Q: The target is a GNAT family acetyltransferase from Reinekea, with this sequence: MDLELVKATEEGKREIWDLFVPEMKPHVDRIWGWEDGWQINEFNRRYFKLNTSFIVFSNQKLGYVQYSLNEGDTYLNMVILGPAQQGKGLGKKVLRLIQNLQPDKPLKLRCFHVNVRALRFYEVNGFHIIESDDNFVLLQRDT

The starting design is a 65-residue minibinder: RKLLDFDSKEDQQDYLLENGFSEKQIKELFDKLNMNEEHIDSMMLYRSFMKVLALVEKKRKELGQ

Folding the sequences together gives this model.
Amino acid sequence: MDLELVKATEEGKREIWDLFVPEMKPHVDRIWGWEDGWQINEFNRRYFKLNTSFIVFSNQKLGYVQYSLNEGDTYLNMVILGPAQQGKGLGKKVLRLIQNLQPDKPLKLRCFHVNVRALRFYEVNGFHIIESDDNFVLLQRDT
Amino acid sequence: RKLLDFDSKEDQQDYLLENGFSEKQIKELFDKLNMNEEHIDSMMLYRSFMKVLALVEKKRKELGQ
């Protein structure tokens, strides 16, 4: 399966918001409560500040990623597959694509402790915990 | 009361200063929340935002404001 990353434009912003909210709001709301204004403003602020790209297969948008390429690592701020695309091994391929942007550098991300499904996914895909606090686990996959 | 639109670490620090928190208190809070890490993402910023909001609310109630 030939996945590619296609940089998102202003036109794609609503579609990416509609992927973000259903995946994140249940967790955030359960932990702290969801503040719409803050979340909308921060989403808009980071959209072009970070690299935000659609995950595409055969002209079909399957989800999106948001990341930064840094001197010491690649940091994955967000990876979301649409509901119909989950559980199909696509996440593994996406992680490979992202890490191959800087293949000599580790890939890092944070995950909620309460998101047990995501934690199991990252563990199976070779991530290990490098830090943990009350809410988050910082995960790293070596080169 | 409308929520303030402060989403950066700097904005949150300024809000705490404006509401009577010292630089030492702010440093201790942000150290506890891991806000001096290399990568501070949006969910970490949201966590600190919600904590800052609660702390300011509590302080204002204690001062009768």
């Amino acid at each position: 399966m030939d996945l590619e990353l296609v940089k998102a434009t202003e036109e794609g912003k609503r579609e990416i918001w509609d992927l973000f909210v259903p995946e994140m709001k249940p967790h955030v709301d359960r932990i702290w409560g969801w503040e719409d204004g803050w979340q909308i403003n921060e989403f808009n602020r980071r959209y072009f500040k970070l690299n935000t790209s659609f995950i595409v297969f055969s002209n079909q948008k399957l989800g999106y990623v948001q990341y930064s390429l840094n001197e010491g690592d690649t940091y994955l701020n967000m990876v979301i597959l649409g509901p119909a695309q989950q559980g199909k091994g696509l996440g593994k391929k996406v992680l490979r694509l992202i890490q191959n942007l800087q293949p000599d550098k580790p890939l890092k991300l944070r995950c909620f402790h309460v998101n047990v499904r995501a934690l199991r996914f990252y563990e199976v895909n070779g991530f290990h915990i490098i830090e943990s606090d009350d809410n988050f686990v910082l995960l790293q996959r070596d080169t | 009361r409308k929520l303030l639109d402060f989403d950066s670490k700097e904005d949150q620090q300024d809000y705490l200063l404006e509401n009577g928190f010292s630089e030492k208190q702010i440093k201790e809070l942000f150290d506890k929340l891991n806000m001096n890490e290399e990568h501070i993402d949006s969910m970490m910023l949201y966590r600190s935002f919600m904590k800052v909001l609660a702390l300011v609310e509590k302080k204002r109630k204690e001062l009768g404001q």

Where do they meet?

A: The site spans target helices carrying M24, W32, W38 and E42, strands carrying Y75, R110 and F136, and loops carrying E35 and D133. The binder covers it with helix 3, the loop before that helix, and its N-terminal loop. However plausible they seem, all the structures and binding effects here are computed rather than measured.

Q: Each round is compared with the incumbent, the best design so far. Does E38→N + Y46→W hurt or help the starting design?

A: It is predicted to hurt badly. Binder Y46, in helix 3, lies against target V28, W32 and W38 and hydrogen-bonds to the backbone of G33 and E35, while binder loop residue E38 sits near the similarly charged target D73. The variant cannot be placed reliably. Tryptophan may fit the tyrosine's site poorly, but neither edit is isolated.

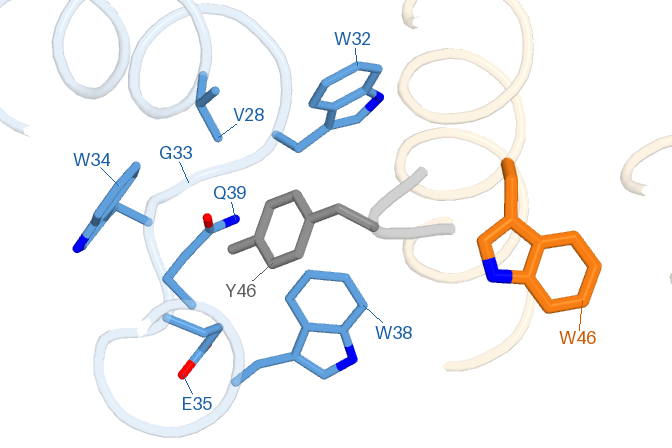
Y46→W laid onto the earlier pose near target W32, E35 and W38, with the old side chain gray, the new one orange and target residues blue. Here and below, any dashes link polar atoms that lie close in one sampled model; the text counts only contacts that most of the models share.

Q: If the binder carries D7→V, does binding get stronger?

A: Yes, it is predicted to strengthen, and this becomes the incumbent. In the N-terminal loop, D7 forms a salt bridge with target R45, whereas valine rests against target E42. Nonpolar packing may be worth more here than an ion pair competing with water.

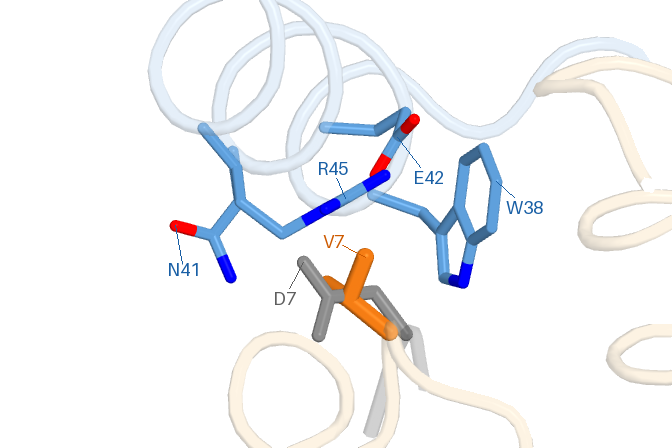
D7→V with target W38, N41, E42 and R45.

Q: Where does Y46→R stand relative to the incumbent?

A: Far behind in predicted binding, with no dependable bound structure. A flexible, charged arginine probably cannot reproduce the tyrosine's ring packing and its hydrogen bonds to the target backbone.

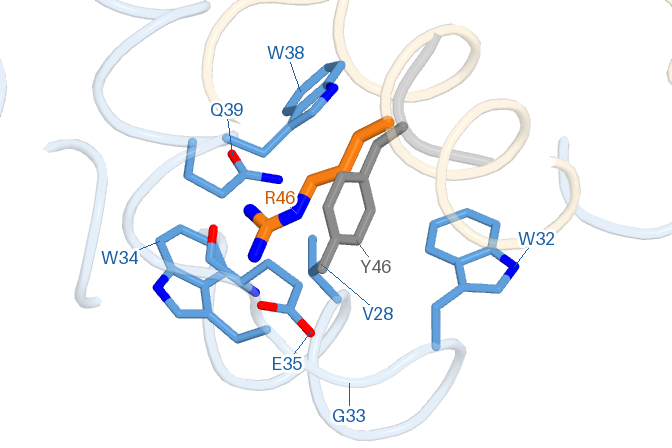
Y46→R laid onto the earlier pose near target W32, G33, E35 and W38.

Q: What is the impact of L3→M + Y46→H on binding strength?

A: Computed strength drops sharply. Binder loop residue L3 only grazes target E35 and W38, and the variant's placement is uncertain. Histidine may be too short to make the tyrosine's hydrogen bonds, though L3→M could share the blame.

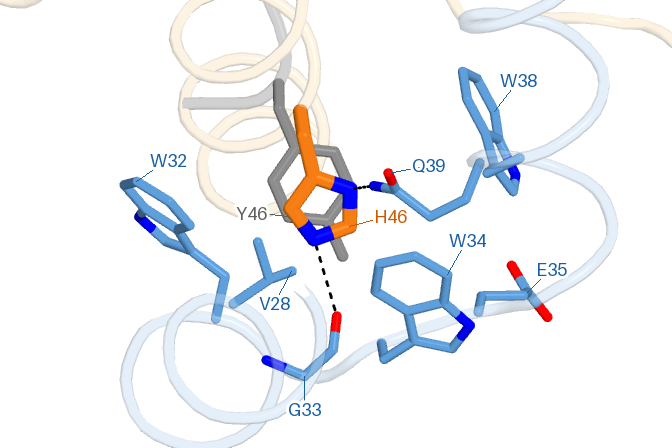
Y46→H with target V28, W32, E35 and W38.

Q: What affinity change is expected for H39→D?

A: A large decrease is expected. Binder H39, in the loop before helix 3, hydrogen-bonds to target D73, leans on Y75 and has a backbone hydrogen bond with R110. No convincing complex emerges with aspartate, which plausibly repels D73 and lacks a ring to set against Y75.

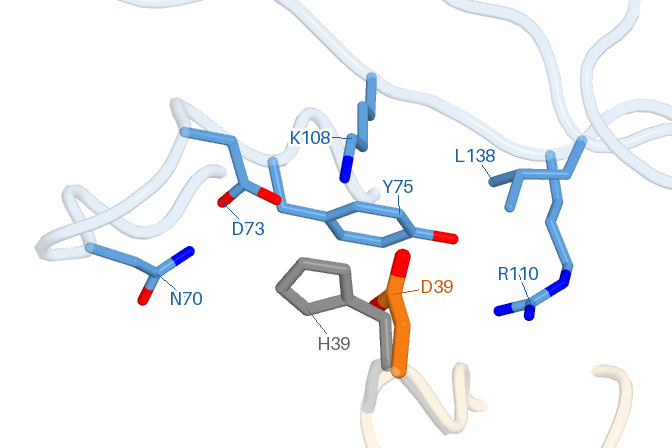
H39→D laid onto the earlier pose near target D73, Y75 and R110.

Q: Does E37→A + M44→Q hurt or help?

A: It hurts modelled binding severely. Binder loop residue E37 sits near the acidic target E131, and M44, in helix 3, packs against target R110 and F136. The variant has no trustworthy pose. A polar amide replacing methionine is the likelier cause, but the pair leaves that unsettled.

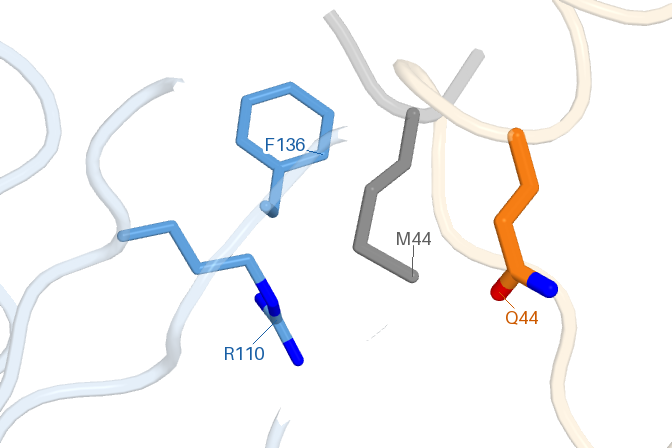
M44→Q with target R110 and F136.

Q: With F6→L + F49→Y, does binding get stronger?

A: Yes, predicted binding improves, and both edits join V7 in the incumbent. In the binder's loop, F6 only brushes target W38, while L6 makes a backbone hydrogen bond with it. In helix 3, Y49 keeps the phenylalanine's contact with W38 and adds packing and a hydrogen bond to target E35. Binder V7 also reaches W38, while binder L4 and Y46 lose packing on target N41 and Q39, respectively. Neither edit can claim the gain alone.

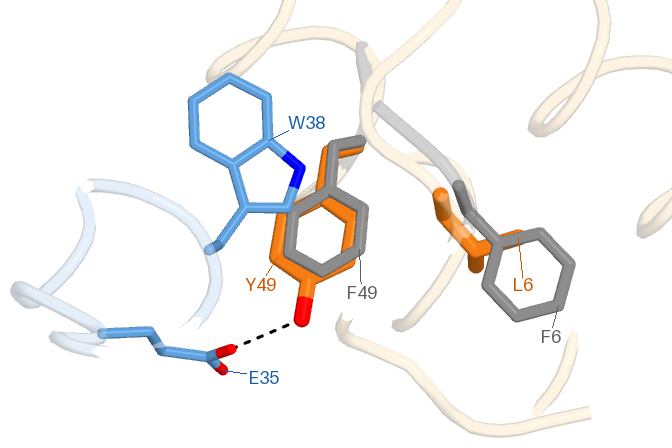
F6→L + F49→Y with target E35 and W38.

Q: Where does L6→A stand?

A: Level with the incumbent in predicted binding, so L6 stays. Alanine loses the backbone hydrogen bond and hardly meets target W38, suggesting that neither this bond nor leucine's bulk is essential.

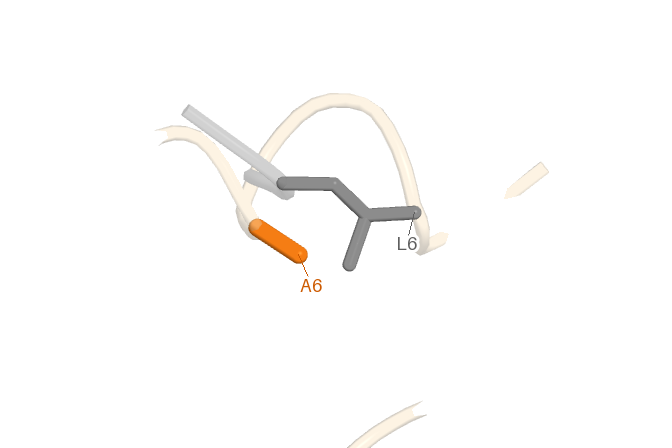
L6→A, with no target residue close enough to be drawn.

Q: How does D41→F + Y49→D affect binding strength?

A: Predicted strength falls steeply. Binder loop residue D41 hydrogen-bonds to target Y75, which phenylalanine's side chain cannot do. Aspartate at binder position 49 would remove a ring from target W38 and put an acid beside E35. Either could matter, and the variant's pose is too uncertain to say more.

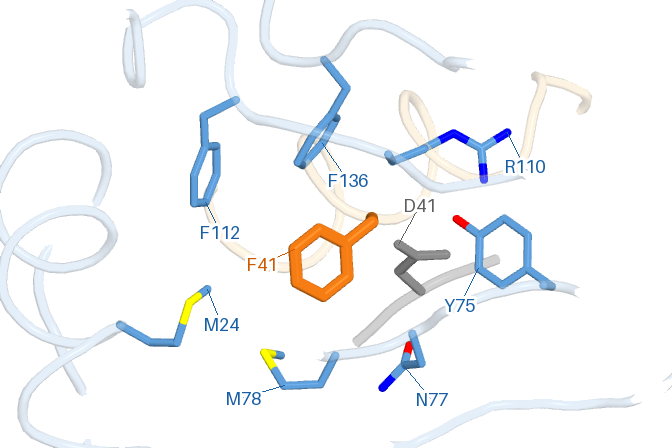
D41→F laid onto the earlier pose near target Y75, N77 and R110.

Q: What is the expected affinity change for Y46→M + M50→E?

A: A large predicted decrease. Binder M46 still touches target W32 and W38, but loses V28 and the backbone hydrogen bonds to G33 and E35. One helical turn along, E50 keeps methionine's contact with W32 but brings negative charge near target E35. Contacts also shift elsewhere, and both edits plausibly contribute.

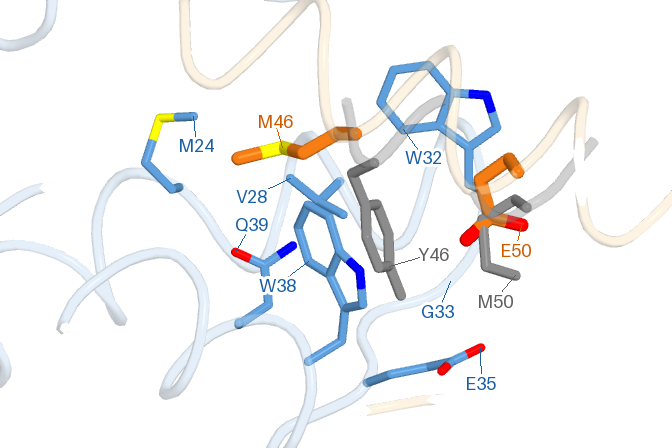
Y46→M + M50→E with target V28, W32, E35 and W38.

Q: Does N34→G + E37→S hurt or help?

A: Neither, by prediction, so the incumbent stays. In the loop before helix 3, glycine gives up N34's hydrogen bond to target D133. Serine removes the charge near target E131 and hydrogen-bonds to R110, while binder E38 gains a salt bridge with target K108. These changes may cancel, or each may be minor.

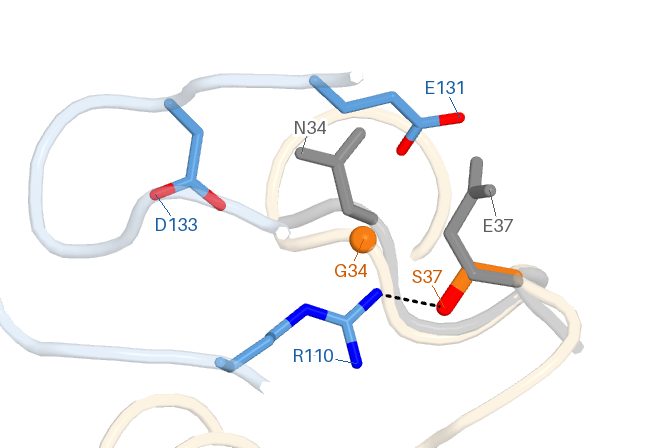
N34→G + E37→S with target R110, E131 and D133.

Q: If the binder carries L4→E, does it bind more strongly?

A: Yes, computed binding is stronger, and E4 is carried forward. At this loop position both residues lie against target G37 and make a backbone hydrogen bond with N41, so the contacts do not explain the gain.

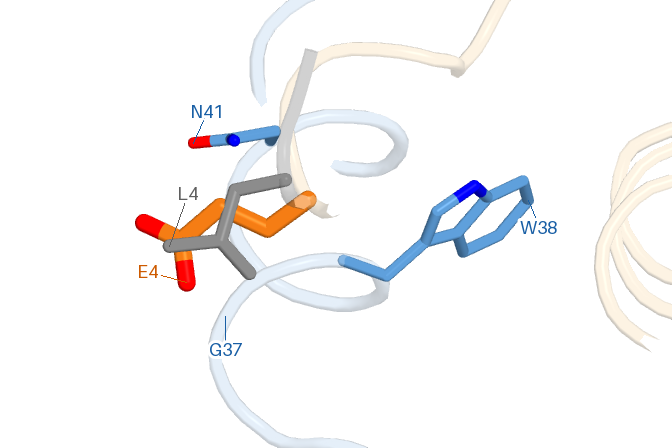
L4→E with target G37, W38 and N41.

Q: Where does Y49→F stand against this incumbent?

A: About level in the predictions, and Y49 is kept. Phenylalanine holds on to target W38 but loses E35, while target R46 trades its contacts with binder S42 for a backbone hydrogen bond with binder I40. The hydroxyl seems dispensable, which cautions against crediting it with the earlier paired gain.

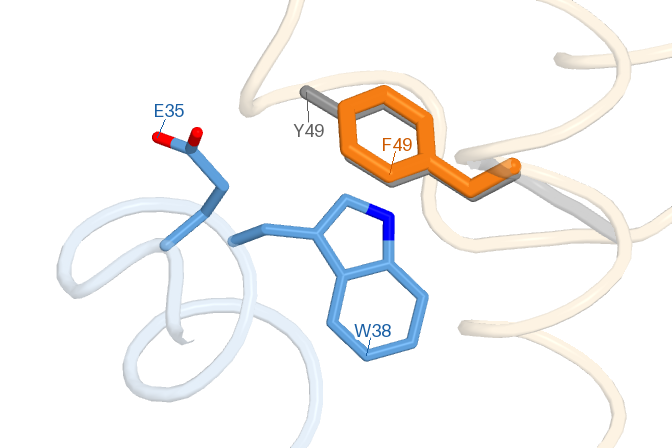
Y49→F with target E35 and W38.

Q: What does N34→K do to binding strength?

A: Modelled strength is essentially unaffected, and the edit is not kept. Lysine replaces the hydrogen bond to target D133 with packing on D133 and E131 and a salt bridge to E131. Matching charges here apparently adds little.

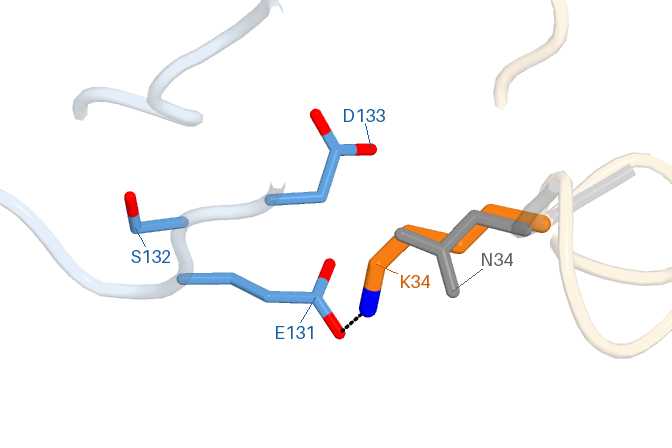
N34→K with target E131, S132 and D133.

Q: What affinity change is expected for E4→Q + Q12→W?

A: A large decrease is predicted. Binder Q4 keeps the contacts with target G37 and N41 and adds W38. Binder position 12, in helix 1, only skims W38 with either side chain. These contacts do not account for the loss or show which edit causes it.

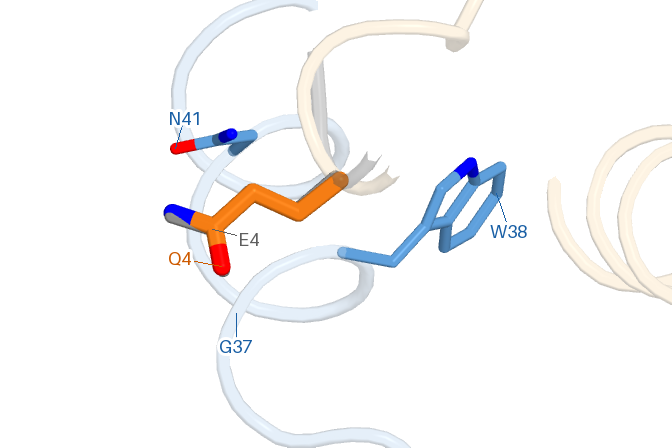
E4→Q with target G37, W38 and N41.

Q: Does N34→K + E37→S hurt or help?

A: Neither, as computed, so the incumbent stands. Binder K34 rests on target D133 without asparagine's hydrogen bond, and S37 drops the charge near target E131 while scarcely reaching R110. Binder E38 again pairs with target K108, to no evident net benefit.

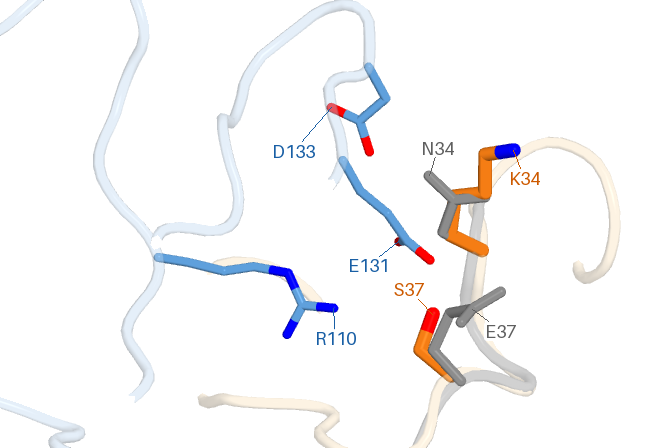
N34→K + E37→S with target R110, E131 and D133.

Q: With M44→Y + R47→W, does binding get stronger?

A: No, it is predicted to weaken greatly. Binder Y44 keeps methionine's packing on target R110 and F136 and adds hydrogen bonds to R110 and D133. Also in helix 3, W47 touches target W32 and D134 but loses arginine's salt bridge to D133, hydrogen bond to N135 and packing on F136. Those losses may dominate, though tyrosine's bulk could also be costly.

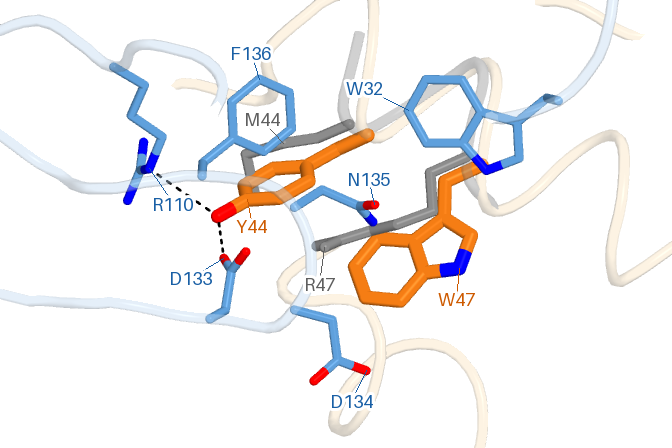
M44→Y + R47→W with target W32, R110, D133, N135 and F136.

Q: Where does E37→Q stand?

A: Level with the incumbent in predicted binding, so it is not adopted. Glutamine removes the negative charge near target E131 and makes only glancing contact with it and R110. Any repulsion there is probably mild.

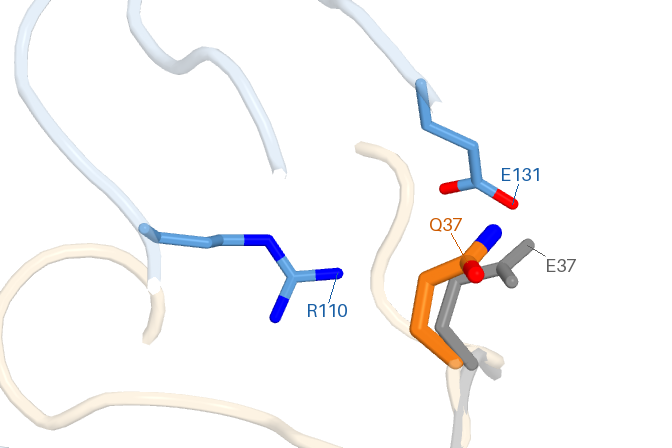
E37→Q with target R110 and E131.

Q: Which design is best overall?

A: The one carrying L4→E + F6→L + D7→V + F49→Y, which has a confidently modelled interface and is predicted to bind far better than the start: RKLEDLVSKEDQQDYLLENGFSEKQIKELFDKLNMNEEHIDSMMLYRSYMKVLALVEKKRKELGQ

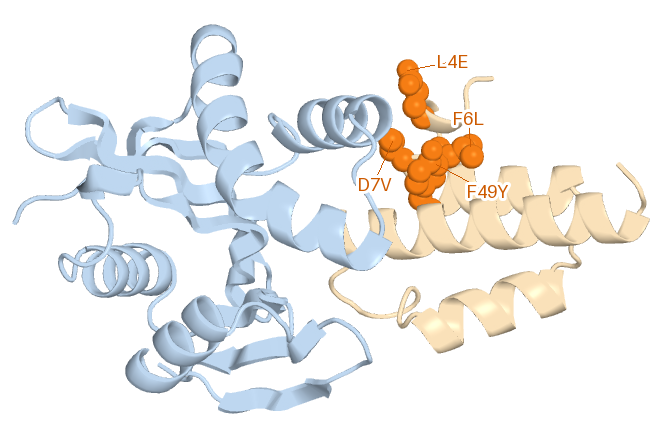
The whole final complex, with the target pale blue, the binder pale orange and side chains that differ from the start as orange spheres.

Q: What does this target want from a binder?

A: The predictions favor tyrosine at binder position 46, packed among target V28, W32 and W38 and bonded to the nearby backbone, and histidine at binder position 39, against target D73 and Y75. Single edits support both. Paired edits suggest, less firmly, keeping binder D41 for target Y75, binder R47 for target D133 and N135, and methionines at 44 and 50 for target F136 and W32. Binder S42, M43 and L45 also line the interface but are untested.

Around target G37 to E42, the predictions favor a binder with valine at 7, glutamate at 4, leucine or alanine at 6, and tyrosine or phenylalanine at 49. Binder positions 34 and 37 accept several substitutions without gain. The changes to avoid are replacing Y46, putting new acids beside target D73 or E35, and, more tentatively, introducing bulky aromatics at binder positions 12, 41, 44 or 47.